Client: How does a binder hold a site where exposed hydrophobic side chains sit among positive charges and loop backbone that needs polar partners? My target is an ArnR1-like winged helix-turn-helix domain-containing protein from Flavihumibacter.

Target sequence: MDNHYSTLQTIYSIVKEDNDPTSYPCKPAQIIVRQFLPWDTILSHIMQLHEEGLVRLQQLERATLVHITQEGLLRANSQTTQAVTSSIK

Starting minibinder: SEKMIRLIKEVISALVNKVIAHIENAINNGASKEQLEEVIRRVIKVFESAARQVIAEVEEALQ

Modelled complex:
């Protein structure tokens, strides 16, 4: 699955352990090393996720940070929950 | 500052593991010289992307 939802799952895996996942600022380097894809490719995915309301971009002077939205959390968790349920059976 | 060092360690550790895995997979699958060169070129590109973003974040934290 080499699409923008794969990037959403990666962002979810980064933030899900935090006390407040939607406030966690995902750093591009964290995503790059997990996906093992060039930033231009990952940025294209992030823009698609942003169009769907699943992530939000935080522009800083020298950096861009990525935040998962509440809808992004629900979408990603739904996929994770379905996979876990299937494995248990 | 300690958070920055942890980020750098995490990024480097993950990159090393991914690089080793990709190169080992190519060799184990009998990659030609040309295929291995392509894998290495991708590794370099990903490393540059990661390093560029770490540098940007360090610069943001220092201002």

Consultant: It has to cover the greasy patches without stranding the polar groups. All structures and changes in binding discussed here are computed predictions, unconfirmed by measurement.

Client: The first trial is E57K, in the binder's second helix, where Glu57 rests against target Lys27. What happens?

Consultant: The modelled interface deteriorates sharply, and the binder has no reliable placement. Repulsion between the two lysines is a likely cause.

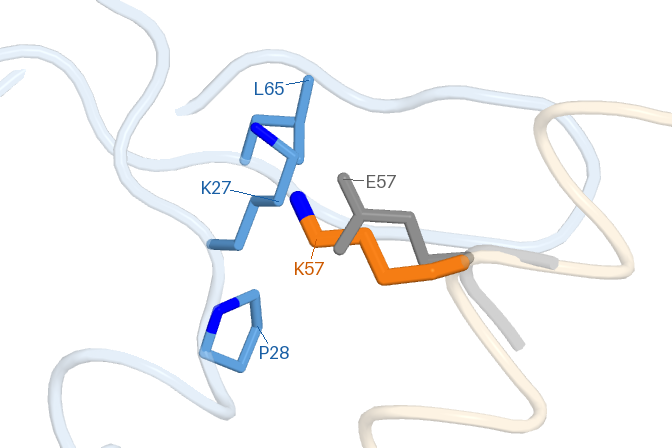
E57K overlaid on the parent's pose near target Lys27, Pro28 and Leu65, with the old side chain gray, the new one orange and target residues blue. The close-ups each come from a single predicted structure, whose polar contacts are dashed; the text goes by what most predictions agree on, which may be fewer bonds.

Client: What about K18M, in the first helix? Lys18 touches target Arg34 and Phe36.

Consultant: The modelled interface deteriorates, leaving the binding arrangement uncertain. Methionine keeps a long, flexible chain, so the missing amino group may be what matters.

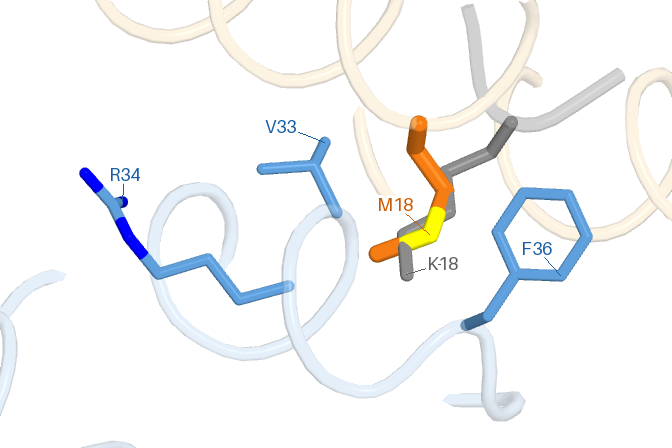
K18M beside target Val33, Arg34 and Phe36.

Client: Val54, in the binder's second helix, only grazes target Ala29. How does V54M fare?

Consultant: The modelled interface is essentially unchanged, so the parent sequence stays. Met54 also just brushes Ala29, while binder Gln53 loses touch with it. This position seems peripheral.

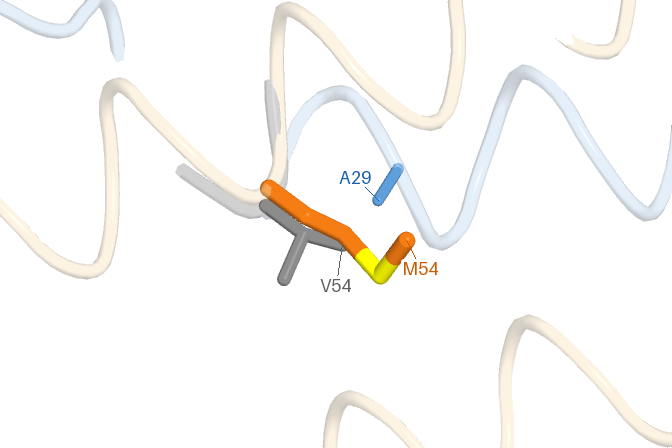
V54M near target Ala29.

Client: And L7E? Leu7, in the first helix, lies against target Lys27.

Consultant: The modelled interface improves, and this variant becomes the parent sequence. Glu7 forms a salt bridge with Lys27. That charge pairing apparently outweighs the contacts lost between binder Ala14, Arg42 and Ser49 and target Val33, Phe36 and Ile32, respectively.

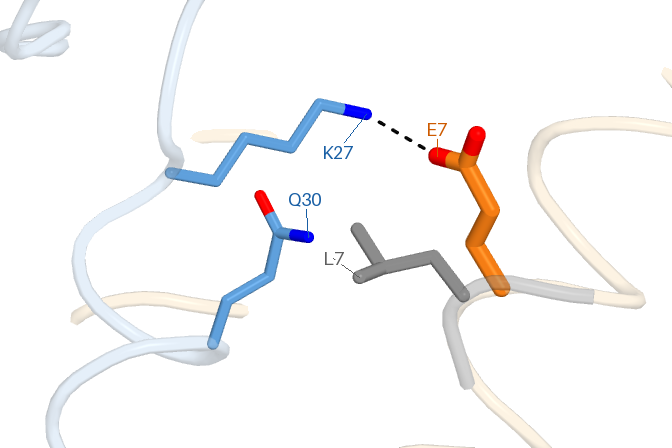
L7E with target Lys27 and Gln30.

Client: Binder Arg42, in the second helix, now has no steady partner on the target. What does R42H do?

Consultant: It improves the modelled interface and is carried forward. His42 hydrogen-bonds to the backbone of target Phe36 and lies against Phe36 and Leu37. Binder Ser49 regains target Ile32, while binder Val46 loses target Pro38. A compact ring may settle against this loop more readily than flexible arginine.

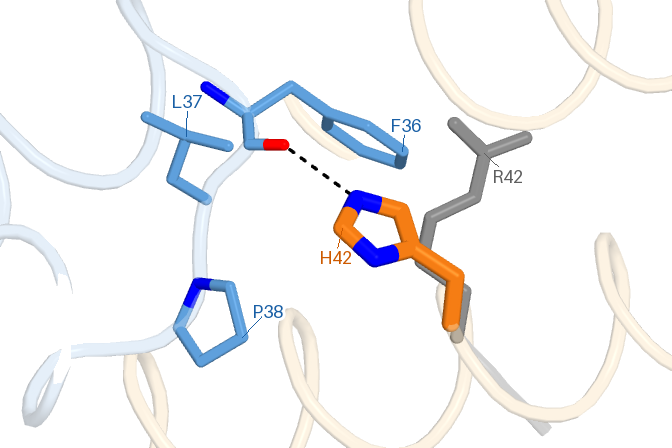
R42H beside target Phe36, Leu37 and Pro38.

Client: How about K18Y? Here Lys18 hydrogen-bonds to the backbone of target Arg34 and touches Phe36.

Consultant: With tyrosine, the modelled interface deteriorates. Tyr18 touches Phe36 but lacks the hydrogen bond, and binder Val19, His22 and His42 stop packing against Phe36. The new ring may disturb their fit.

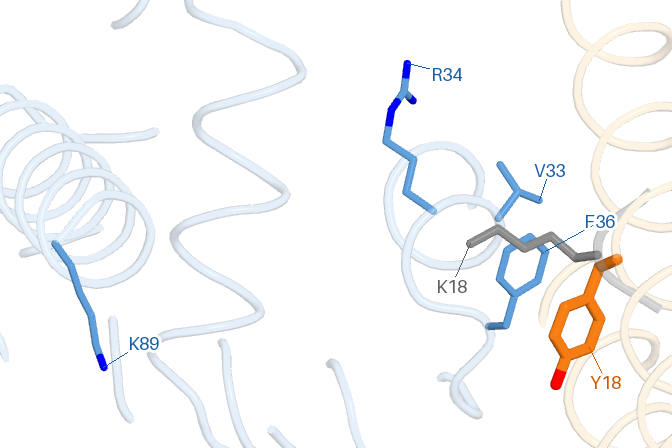
K18Y with target Val33, Arg34, Phe36 and Lys89.

Client: Binder Glu60, late in the second helix, touches target Leu60 and Ala63 and hydrogen-bonds to the Arg62 backbone. What follows from E60I?

Consultant: A large deterioration of the modelled interface. Ile60 keeps only target Leu60, and binder Gln53 loses target Trp39. Hydrophobic contact apparently cannot replace the hydrogen bond.

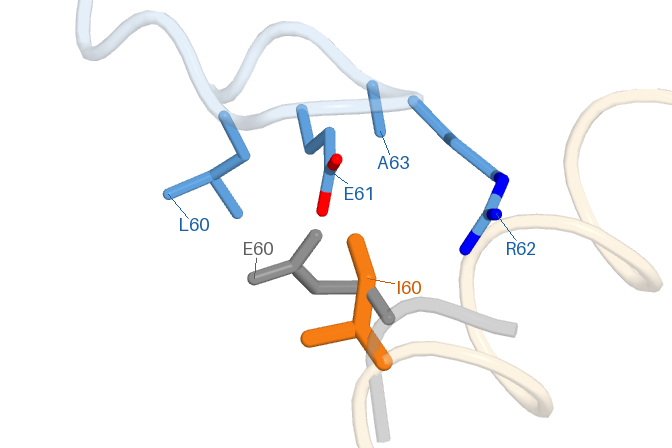
E60I beside target Leu60, Glu61, Arg62 and Ala63.

Client: And V46Y? Val46 sits midway along the second helix, against target Phe36 and Leu37.

Consultant: The modelled interface deteriorates severely, with no dependable bound arrangement. Tyrosine is probably too large for the space that valine fills.

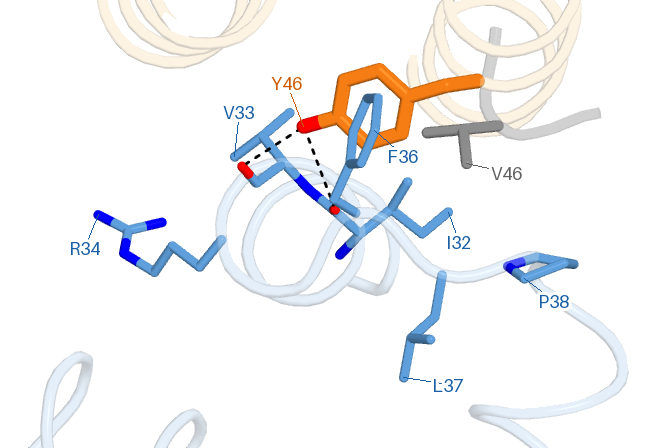
V46Y among target Ile32, Val33, Phe36 and Leu37.

Client: What does E60F do where Glu60 meets target Leu60, Ala63 and the Arg62 backbone?

Consultant: It makes the modelled interface deteriorate greatly. Phe60 finds no lasting contact, and binder Gln53 again loses target Trp39. This loop seems to need a polar partner.

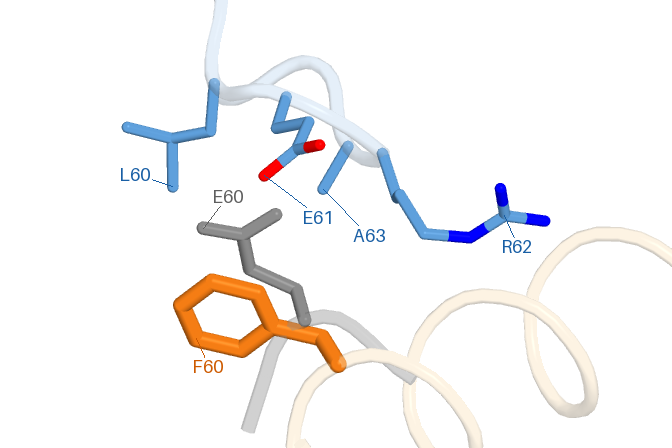
E60F near target Leu60, Glu61, Arg62 and Ala63.

Client: E7L restores leucine where Glu7 pairs with target Lys27. What is the result?

Consultant: The modelled interface deteriorates. Leu7 makes no consistent contact, although binder Glu59 now touches target Arg62. This reversal supports the salt bridge as the reason glutamate is favored.

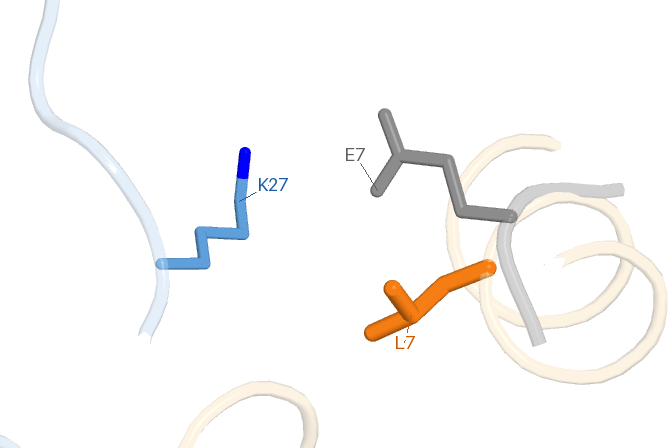
E7L beside target Lys27.

Client: Binder Gln53, in the second helix, nestles among target Pro28, Ala29, Ile32 and Trp39. How does Q53W fare?

Consultant: The modelled interface deteriorates markedly. Trp53 keeps Pro28 and Trp39 and reaches target Ala63, but gives up Ala29 and Ile32. Binder Glu60 also loses target Leu60 and its hydrogen bond to Arg62, suggesting that the bulky ring dislodges a neighboring anchor.

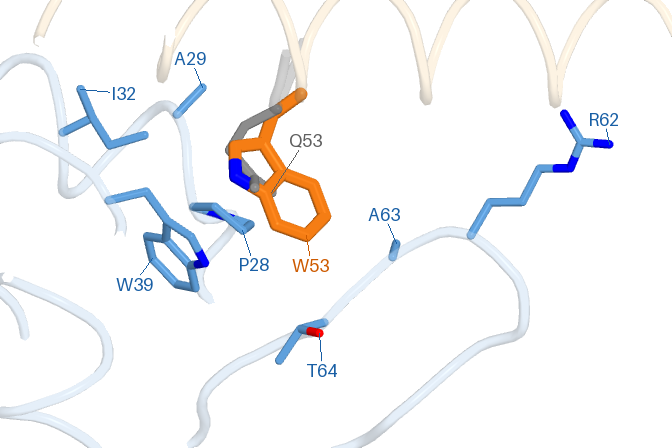
Q53W among target Pro28, Ala29, Ile32, Trp39 and Ala63.

Client: What about V11A, in the first helix, where Val11 contacts target Val33?

Consultant: Here the modelled interface deteriorates. Ala11 scarcely reaches Val33, so the shorter side chain probably leaves that hydrophobic surface less covered.

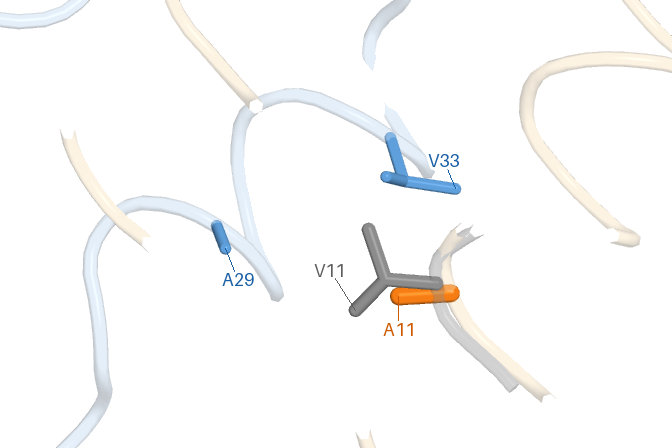
V11A near target Ala29 and Val33.

Client: Binder Glu57 currently touches target Lys27 and hydrogen-bonds to the Ala29 backbone. What happens with E57Q?

Consultant: The modelled interface improves, and the mutation joins the parent sequence. Gln57 stays against Lys27 without the hydrogen bond, and binder Glu59 gains contact with target Arg62. These contacts do not clearly explain the gain.

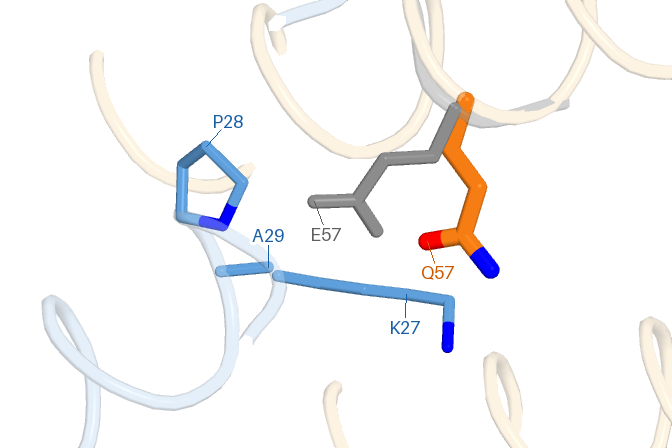
E57Q with target Lys27, Pro28 and Ala29.

Client: And V46W, replacing the valine that meets target Phe36 and Leu37?

Consultant: The modelled interface deteriorates steeply, and no trustworthy pose emerges. As with tyrosine, a large aromatic ring probably has no room.

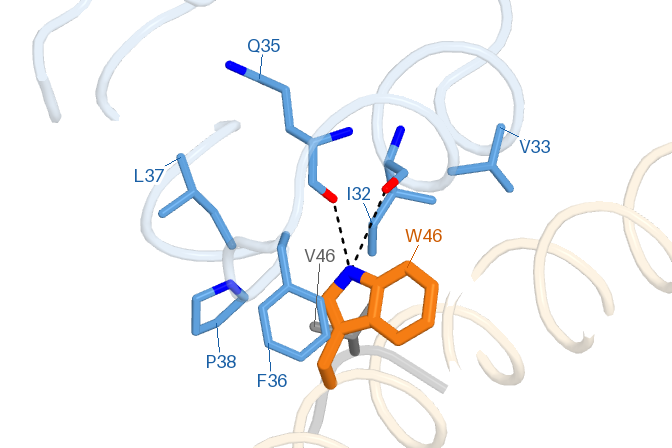
V46W among target Ile32, Val33, Phe36 and Leu37.

Client: In this parent sequence, Glu60 touches target Leu60 and hydrogen-bonds to the backbone of target Glu61 and Arg62. How does E60F fare here?

Consultant: Again the modelled interface deteriorates greatly. Phe60 has no stable partner, and binder Gln53 loses target Trp39. Binder Glu59 now forms a salt bridge with Arg62, apparently too little to offset the lost backbone bonds.

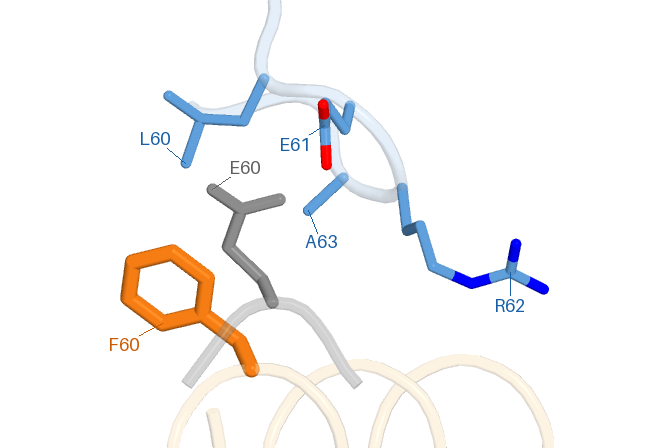
E60F beside target Leu60, Glu61, Arg62 and Ala63.

Client: What does Q53E do, given that Gln53 contacts target Pro28, Ala29, Ile32 and Trp39?

Consultant: The modelled interface deteriorates. Glu53 retains all but Trp39. Its shape is nearly the same, so the likely cost is a charge in largely nonpolar surroundings.

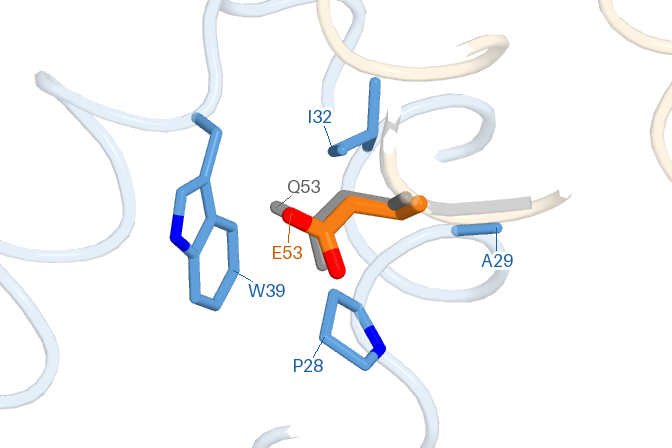
Q53E among target Pro28, Ala29, Ile32 and Trp39.

Client: And Q53L, replacing that glutamine among the same neighbors?

Consultant: The deterioration of the modelled interface is large, and the binder's position becomes uncertain. Together, the substitutions here suggest a need for glutamine's particular reach and neutral, polar tip.

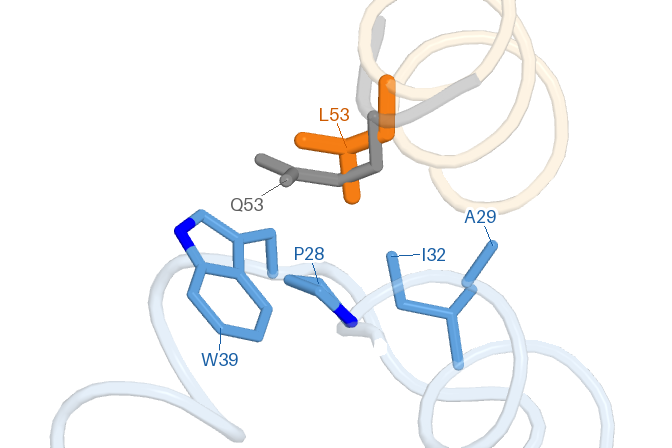
Q53L with target Pro28, Ala29, Ile32 and Trp39.

Client: Binder Ala14, in the first helix, only skims target Val33. What comes of A14I?

Consultant: The modelled interface improves, and the mutation is kept. Ile14 rests against target Val33 and Arg34. Binder Glu7 gains a hydrogen bond to target Tyr24, binder Glu10 a salt bridge with Arg34, and binder Val11 contact with target Gln30. Filling a gap plausibly seats the whole helix better.

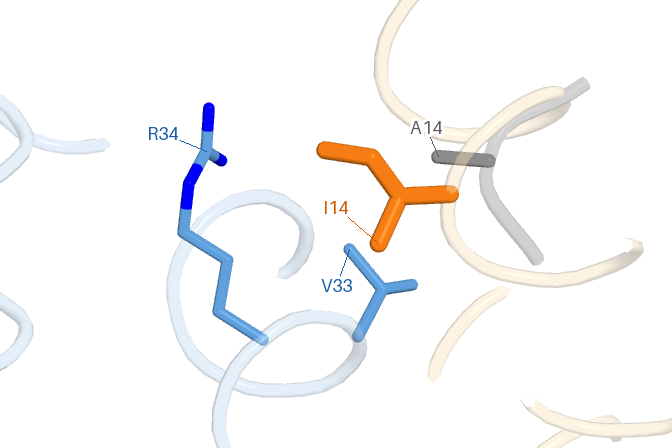
A14I beside target Val33 and Arg34.

Client: Which design ranks highest overall?

Consultant: The one combining L7E, A14I, R42H and E57Q. Its modelled interface is greatly improved over the start and is predicted with confidence.

Its sequence: SEKMIREIKEVISILVNKVIAHIENAINNGASKEQLEEVIRHVIKVFESAARQVIAQVEEALQ

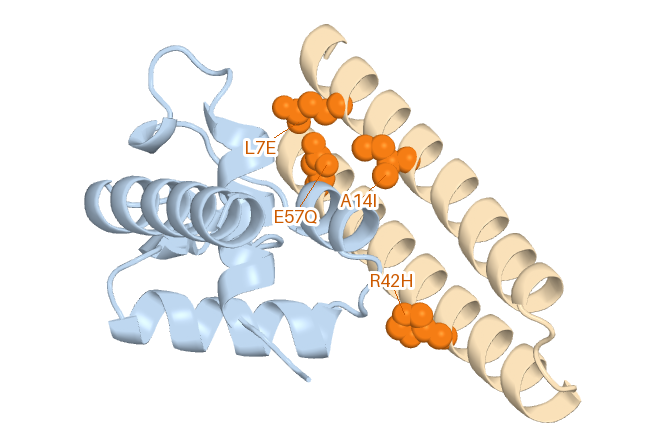
The final complex, with the target pale blue, the binder pale orange and side chains that differ from the start as orange spheres.

Client: So what does this target want from a binder?

Consultant: On the binder's first helix, the predictions favor branched hydrophobic residues, Val11 and Ile14, over target Val33, with Glu7 pairing with target Lys27 and Lys18 reaching the backbone of target Arg34. Binder Glu10, Leu15, Val19 and His22 also make contacts, though no trial tests them.

On the second helix, they favor His42 and a compact Val46 against target Phe36 and Leu37, neutral glutamines at 53 and 57, and Glu60 hydrogen-bonding to the backbone of target Arg62.

They most strongly disfavor large rings at binder position 46, tryptophan or leucine at 53, lysine at 57 and hydrophobic replacements at 60. Added hydrophobic bulk is expected to help where it closes a gap, as at 14, provided the polar anchors stay in place.